# Fitting a minibinder to a HigA-family antidote protein

The surface that this binder covers is a patch of helices and loops, where aromatic and other nonpolar side chains lie beside acidic ones. It belongs to an addiction module antidote protein of the HigA family, from Enterobacterales. All structures and binding effects here are model predictions, not experimental findings.

Target sequence: MDTIKREPTTVGEMLTEEFLKPLDMSQEFFGQKLGMSRKVINQICTDKRRLTFDEAVNMAILLNTDPDFWINVQAAHDRWQARQEINKRIDNGVQPLFKAAHI

Starting binder, 91 residues: MNFYIAAQKQGLIRGFEELSAQEQADQIKALRKVVDEQKAKYPNVTKEQVKSLATELVAKAKKIEANGEEPISFEDVKKYIREFFARKSKQ

The starting binder meets the target mainly through its first two helices and the adjoining loops. Each step makes substitutions in the working design, meaning the best binder so far, and is judged against it.

## The faces of helices 1 and 2

Problem 1. How do A25E and R32Y affect the binder's recognition of the target?

Solution. Predicted recognition suffers badly, and the pair is dropped. In helix 2, the binder's Ala25 grazes target Thr9, Met14 and Phe69, while its Arg32 forms a salt bridge with target Glu18 and a hydrogen bond to the backbone of Glu17. The variant cannot be placed reliably on the target. Glutamate may crowd a largely nonpolar spot, and tyrosine cannot keep the salt bridge, so either could be responsible.

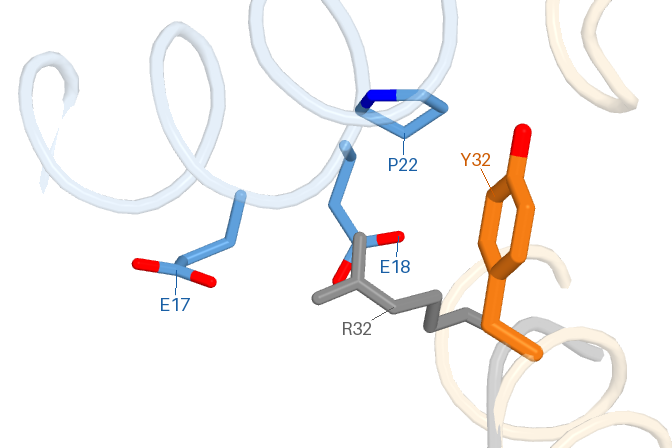
R32Y overlaid on the earlier pose near target Glu17, Glu18 and Pro22, with the old side chain gray, the new one orange and target residues blue. Each close-up shows one of several predicted models, with close polar atoms joined by dashes; some don't hold up in repeat predictions, and the text doesn't count them.

Problem 2. Weaker or stronger: the binder with K9M and A25N?

Solution. Much weaker, by prediction, so neither is kept. The binder's Lys9, in helix 1, rests against target Asn64 and hydrogen-bonds to it. Methionine lacks that amino group, and asparagine adds polar bulk at binder position 25. With no dependable bound structure, the two effects cannot be separated.

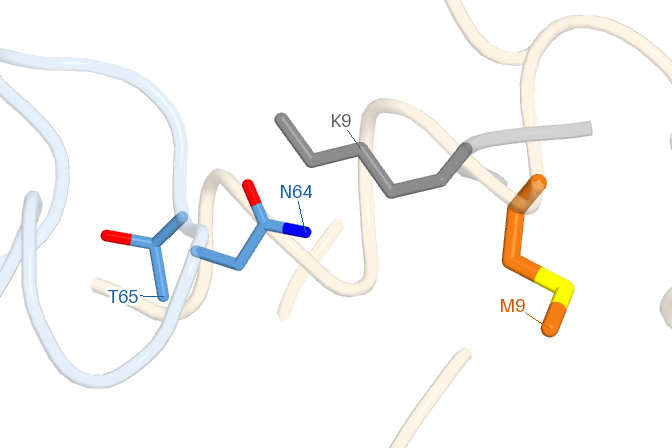
K9M overlaid on the earlier pose, beside target Asn64 and Thr65.

Problem 3. Is the variant with A25W and I28R predicted to strengthen or weaken binding?

Solution. It is predicted to weaken binding greatly and is discarded. The binder's Ile28, in helix 2, lies against target Met14, Glu18 and Phe69. Arginine brings charge to this partly nonpolar seat, while tryptophan needs far more room than the binder's Ala25. Either might explain why no convincing complex emerges.

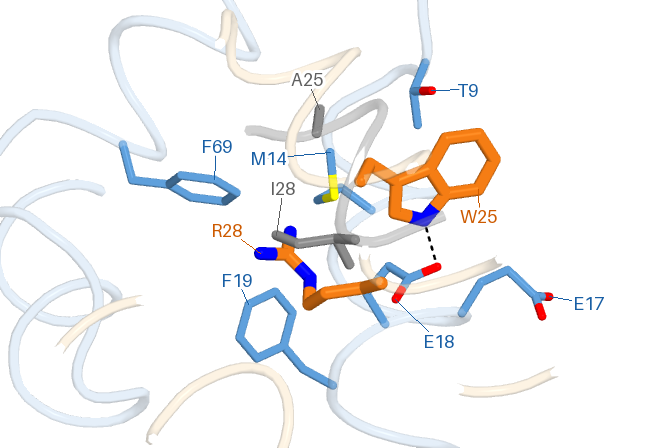
I28R and A25W among target Thr9, Met14, Glu18 and Phe69.

Problem 4. Might the variant with I5T, F16M and R32K be expected to bind more poorly?

Solution. Yes, far poorer binding is expected, and the working design stands. The binder's Ile5, in helix 1, touches target Phe19; its loop residue Phe16 touches target Asp66; and its Arg32 pairs with target Glu18. Threonine offers less nonpolar surface, methionine has no ring, and lysine keeps the charge with fewer hydrogen-bonding options. The variant's position on the target is uncertain, and no single change can be blamed.

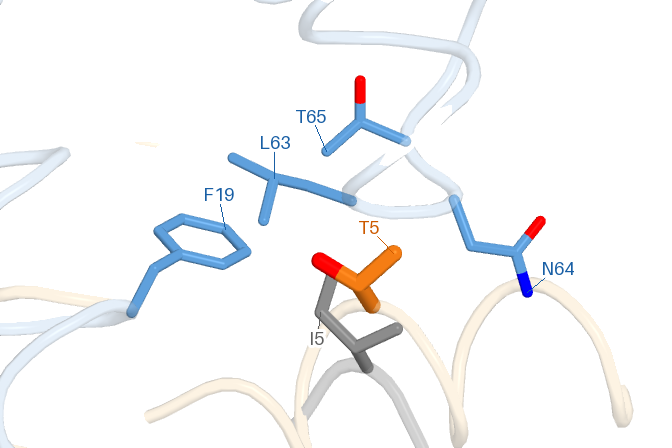
I5T near target Phe19, Leu63, Asn64 and Thr65.

Problem 5. What do N2D, I28Q and K29E together do to recognition?

Solution. Modelled recognition deteriorates sharply, so the set is dropped. The binder's Asn2, in the N-terminal loop, hydrogen-bonds to the backbone of target Glu18, and its Lys29, in helix 2, forms a salt bridge with target Glu13. Two new acids near these glutamates could be repelled, and glutamine makes binder position 28 polar. The variant yields no trustworthy complex to distinguish these possibilities.

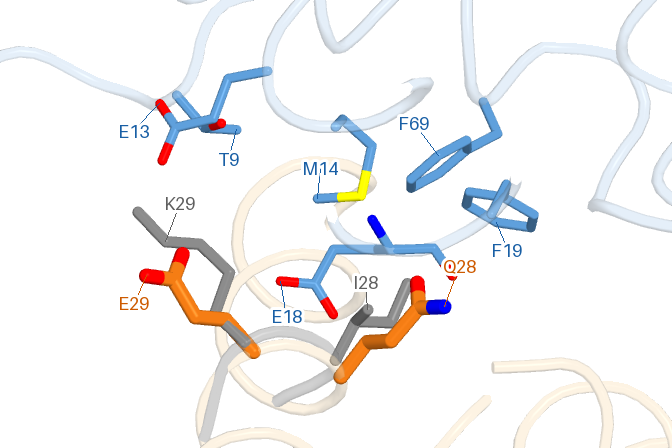
K29E and I28Q overlaid on the earlier pose, near target Glu13, Met14, Glu18 and Phe69.

Problem 6. Weaker or stronger: the binder with I28P and K29R?

Solution. Far weaker in the model, and neither carries forward. Arginine preserves the charge that the binder's Lys29 presents to target Glu13. Proline, however, tends to disrupt helices and gives up Ile28's reach toward target Met14 and Phe69. It is the likelier reason that no clear binding mode appears, though this pair cannot prove it.

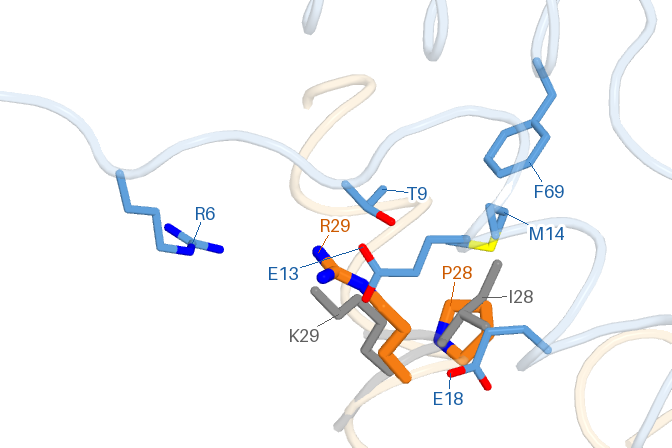
K29R and I28P overlaid on the earlier pose, near target Glu13, Met14, Glu18 and Phe69.

## The binder's N-terminal end

Problem 7. Is Q10Y predicted to strengthen or weaken binding?

Solution. It is predicted to strengthen binding and joins the working design. Neither glutamine nor tyrosine at this helix 1 position holds a lasting contact with the target. Elsewhere, the binder's Tyr4 settles against target Phe19 and Thr65 and hydrogen-bonds to the backbone of Asp66. Binder Ile5, Phe16 and Ile28 lose their packing with target Phe19, Asp66 and Phe69, respectively. The benefit seems indirect, perhaps from a reseating of helix 1.

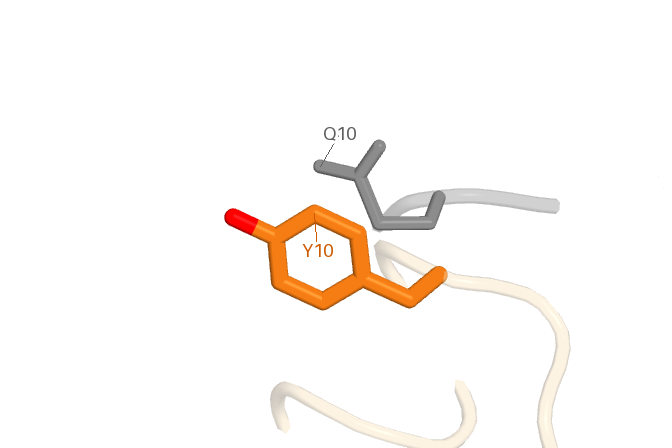
Q10Y, with no target residue near enough to draw.

Problem 8. Might the N2L variant be expected to bind more poorly?

Solution. No; it should bind better, and N2L is kept. The binder's Asn2 touches target Phe19 and hydrogen-bonds to the backbone of Glu18. Leucine gives up that bond but spreads across target Phe19, Pro22 and Leu23. Covering this hydrophobic patch apparently outweighs the polar contact.

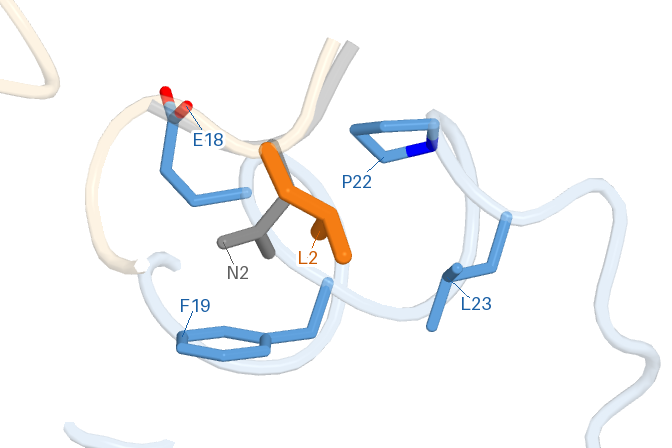
N2L beside target Glu18, Phe19, Pro22 and Leu23.

## Along helix 2

Problem 9. How does A21L affect recognition of the target?

Solution. Predicted recognition suffers severely, so alanine stays. The binder's Ala21 sits against target Phe69 and Asn72, whereas the leucine variant finds no reliable placement. Leucine is also nonpolar, so size is the probable difficulty: the helix may approach too closely to admit more than a methyl group.

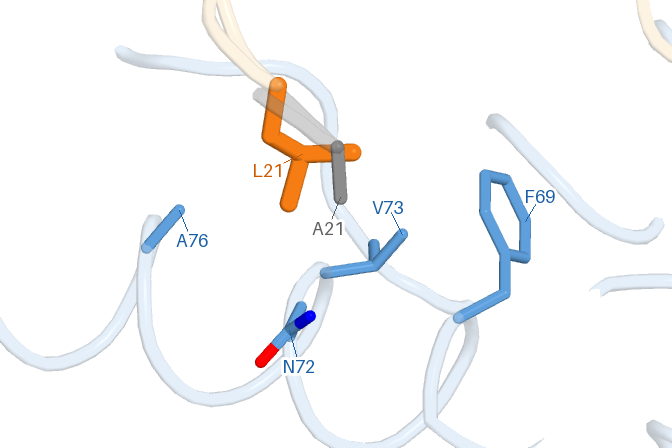
A21L facing target Phe69, Asn72, Val73 and Ala76.

Problem 10. Weaker or stronger: the binder with I28K?

Solution. Much weaker, according to the model, and it is set aside. The binder's Ile28 now leans on target Glu18, which might seem to invite a positive charge, yet lysine leaves the bound arrangement unresolved. Target Met14 is also close. Together with the arginine, glutamine and proline variants, this suggests a need for nonpolar bulk that fits within a helix.

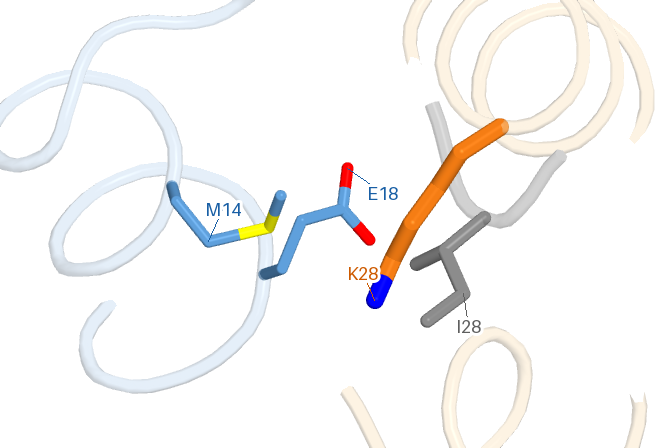
I28K near target Met14 and Glu18.

Problem 11. Is the variant with E17R and Q22S predicted to strengthen or weaken binding?

Solution. Stronger binding is predicted, and both are adopted. Binder position 17, in a loop, has no steady target contact before or after. The binder's Gln22 presses on target Pro8 and Ala76, which serine only brushes. Meanwhile, the backbones of binder Phe3 and Tyr4 gain hydrogen bonds to target Glu18, and binder Asp26 gains one to the backbone of target Thr9, although binder Lys29 loses packing against target Glu13. A smaller side chain may let the binder settle, or added positive charge may suit the acidic surface; neither substitution is isolated.

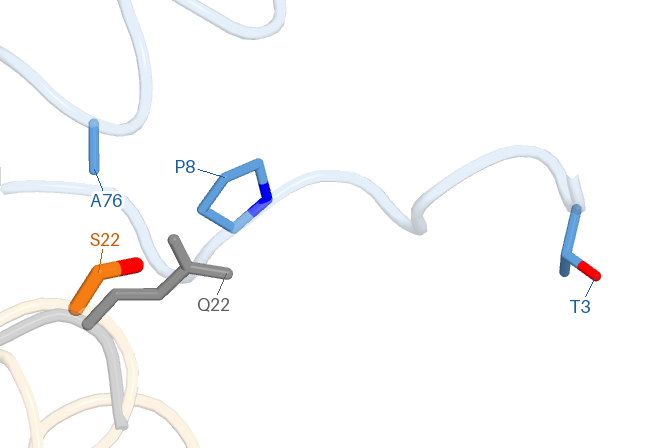
Q22S beside target Thr3, Pro8 and Ala76.

## In and around the contact surface

Problem 12. Might the I72A variant be expected to bind more poorly?

Solution. No; predicted binding is similar, and the working design is unchanged. This binder loop position has no persistent target contact with either side chain. Elsewhere, binder Ile5 replaces Lys9 in packing against target Asn64, and binder Leu2 gains contact with target Pro22, with no evident net benefit.

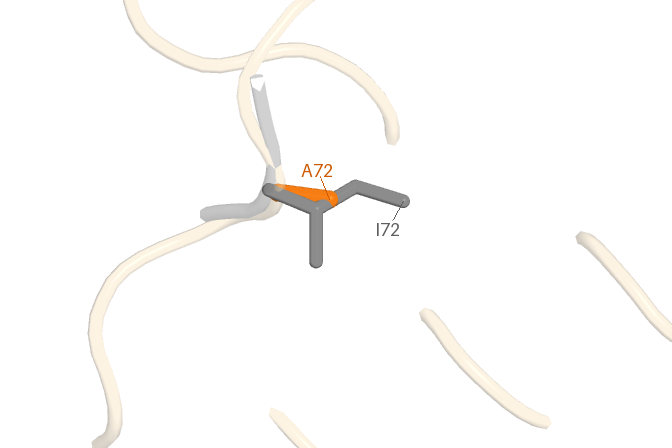
I72A, with no target residue within drawing range.

Problem 13. What does A30E do to recognition?

Solution. Modelled recognition looks essentially the same, so it is not adopted. Although binder position 30 lies in helix 2, neither alanine nor glutamate engages the target there, which probably explains why added size and charge are tolerated.

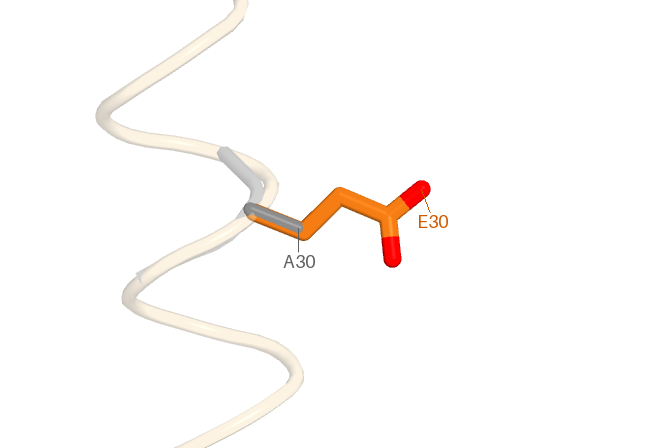
A30E, with no target residue close enough to show.

Problem 14. Weaker or stronger: the binder with A21I?

Solution. Far weaker, by prediction, and it is dropped. Replacing the methyl group that the binder's Ala21 lays against target Phe69 and Asn72 again leaves no credible complex. Isoleucine and leucine branch differently but fare alike, which points to a shortage of space.

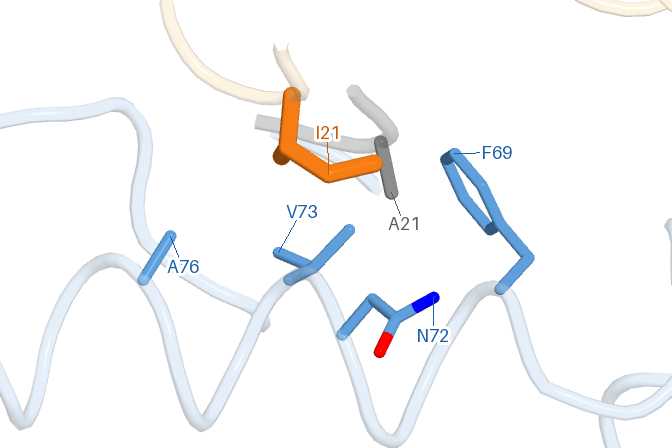
A21I facing target Phe69, Asn72, Val73 and Ala76.

Problem 15. Is A86E predicted to strengthen or weaken binding?

Solution. Neither; predicted binding stays about the same, and alanine remains. The binder's position 86, in helix 4, makes no regular target contact in either form, so the new charge presumably has little to attract or repel.

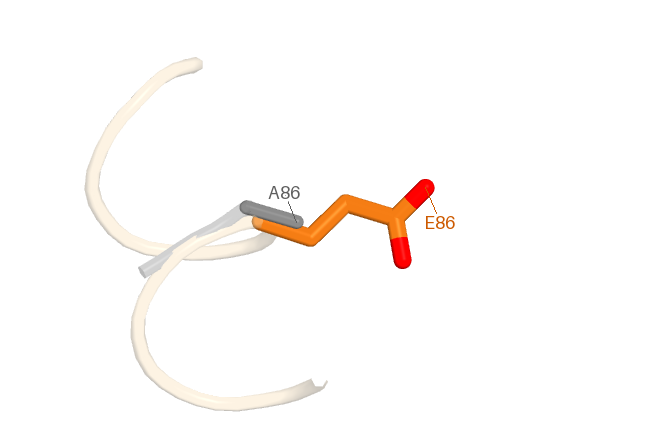
A86E, with no target residue nearby to draw.

Problem 16. Might the A25L variant be expected to bind more poorly?

Solution. Yes, much poorer binding is expected, and it is not kept. The binder's Ala25 rests on target Thr9; with leucine, the binder has no well-defined place on the target. Glutamate, asparagine and tryptophan came with other substitutions, but leucine acts alone. All are larger than alanine, suggesting crowding as a shared cause.

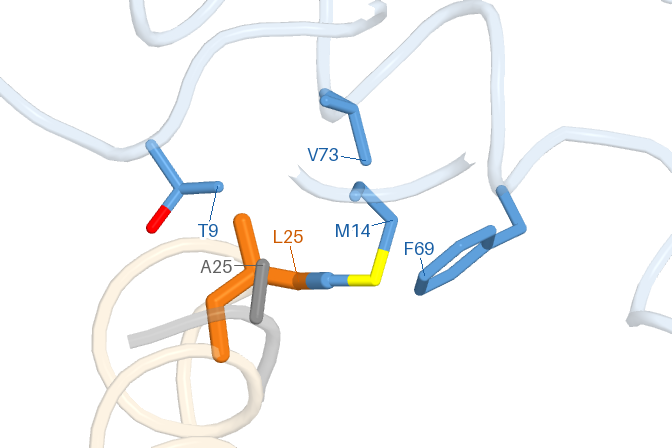
A25L among target Thr9, Met14, Phe69 and Val73.

Problem 17. How do A54L, I64A and I72A together affect recognition?

Solution. Predicted recognition improves, and all three enter the working design. Binder positions 54 and 64 lie in helix 3 and position 72 in a loop, none in steady contact with the target before or after. The binder's Lys9 stops packing against target Asn64, and its Lys47 and Lys51 lose salt bridges to target Asp24, so the contacts do not explain the gain. I72A alone changed little, suggesting a role for the helix 3 substitutions or the combination, perhaps through the binder's own fold.

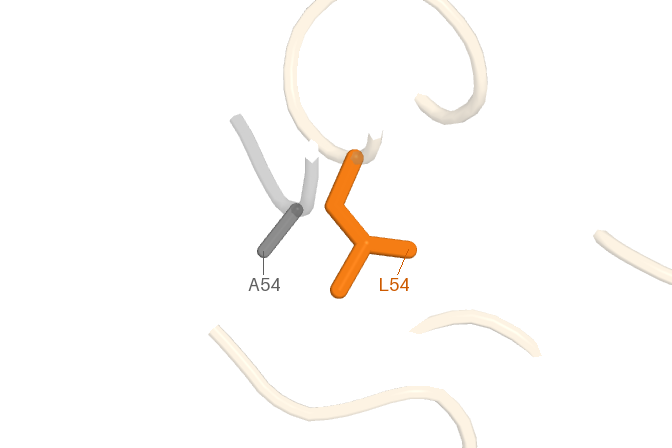
A54L, with no target residue close enough to appear.

Problem 18. Weaker or stronger: the binder with A25I?

Solution. Much weaker in the prediction, so alanine is retained. The binder's Ala25 now nestles against target Thr9 and Met14, and the isoleucine variant cannot be positioned with confidence. Every enlargement tried here fares badly, whether charged, polar or nonpolar, as would be expected of a tight fit.

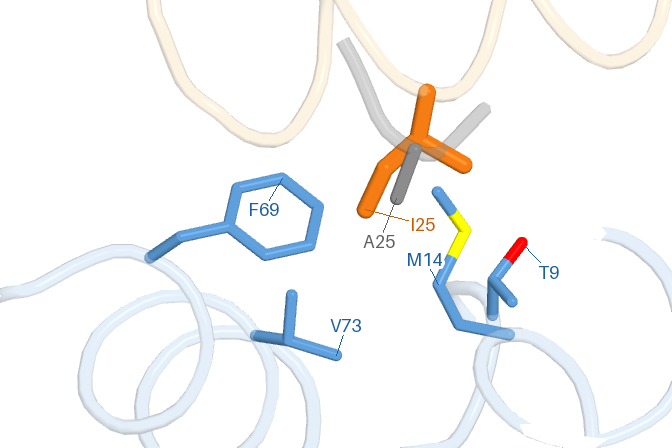
A25I among target Thr9, Met14, Phe69 and Val73.

## The whole interface

The best design carries N2L, Q10Y, E17R, Q22S, A54L, I64A and I72A. It is predicted to bind far better than the starting binder, with a confidently modelled interface.

Final sequence: MLFYIAAQKYGLIRGFRELSASEQADQIKALRKVVDEQKAKYPNVTKEQVKSLLTELVAKAKKAEANGEEPASFEDVKKYIREFFARKSKQ

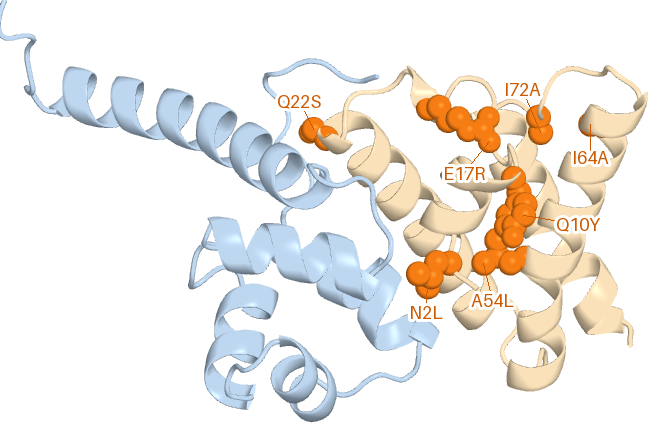
The final complex, with the target pale blue, the binder pale orange and side chains that differ from the start shown as orange spheres.

At the binder's N-terminal end, the predictions favor hydrophobic coverage. Leu2 covers target Phe19, Pro22 and Leu23, and the aromatic Tyr4 packs against target Glu18, Phe19, Thr65 and Phe69. Hydrogen bonds run from the backbones of binder Phe3 and Tyr4 to target Glu18, and from binder Tyr4 and Gln8 to target Asp66.

Along helix 2, they favor small side chains at the closest approach: binder Ala21 against target Phe69 and Asn72, and binder Ala25 against target Thr9 and Met14. Binder position 28 suits a nonpolar isoleucine over target Met14 and Glu18. Binder Asp26 hydrogen-bonds to target Thr9, while binder Lys29 and Arg32 supply positive charges for target Glu13 and Glu18, though these positions were never changed alone. Binder Asp36 remains near target Glu17, an untested meeting of like charges.

Above all, the predictions favor keeping bulk out of binder positions 21 and 25, and keeping charged, polar or helix-breaking residues out of position 28.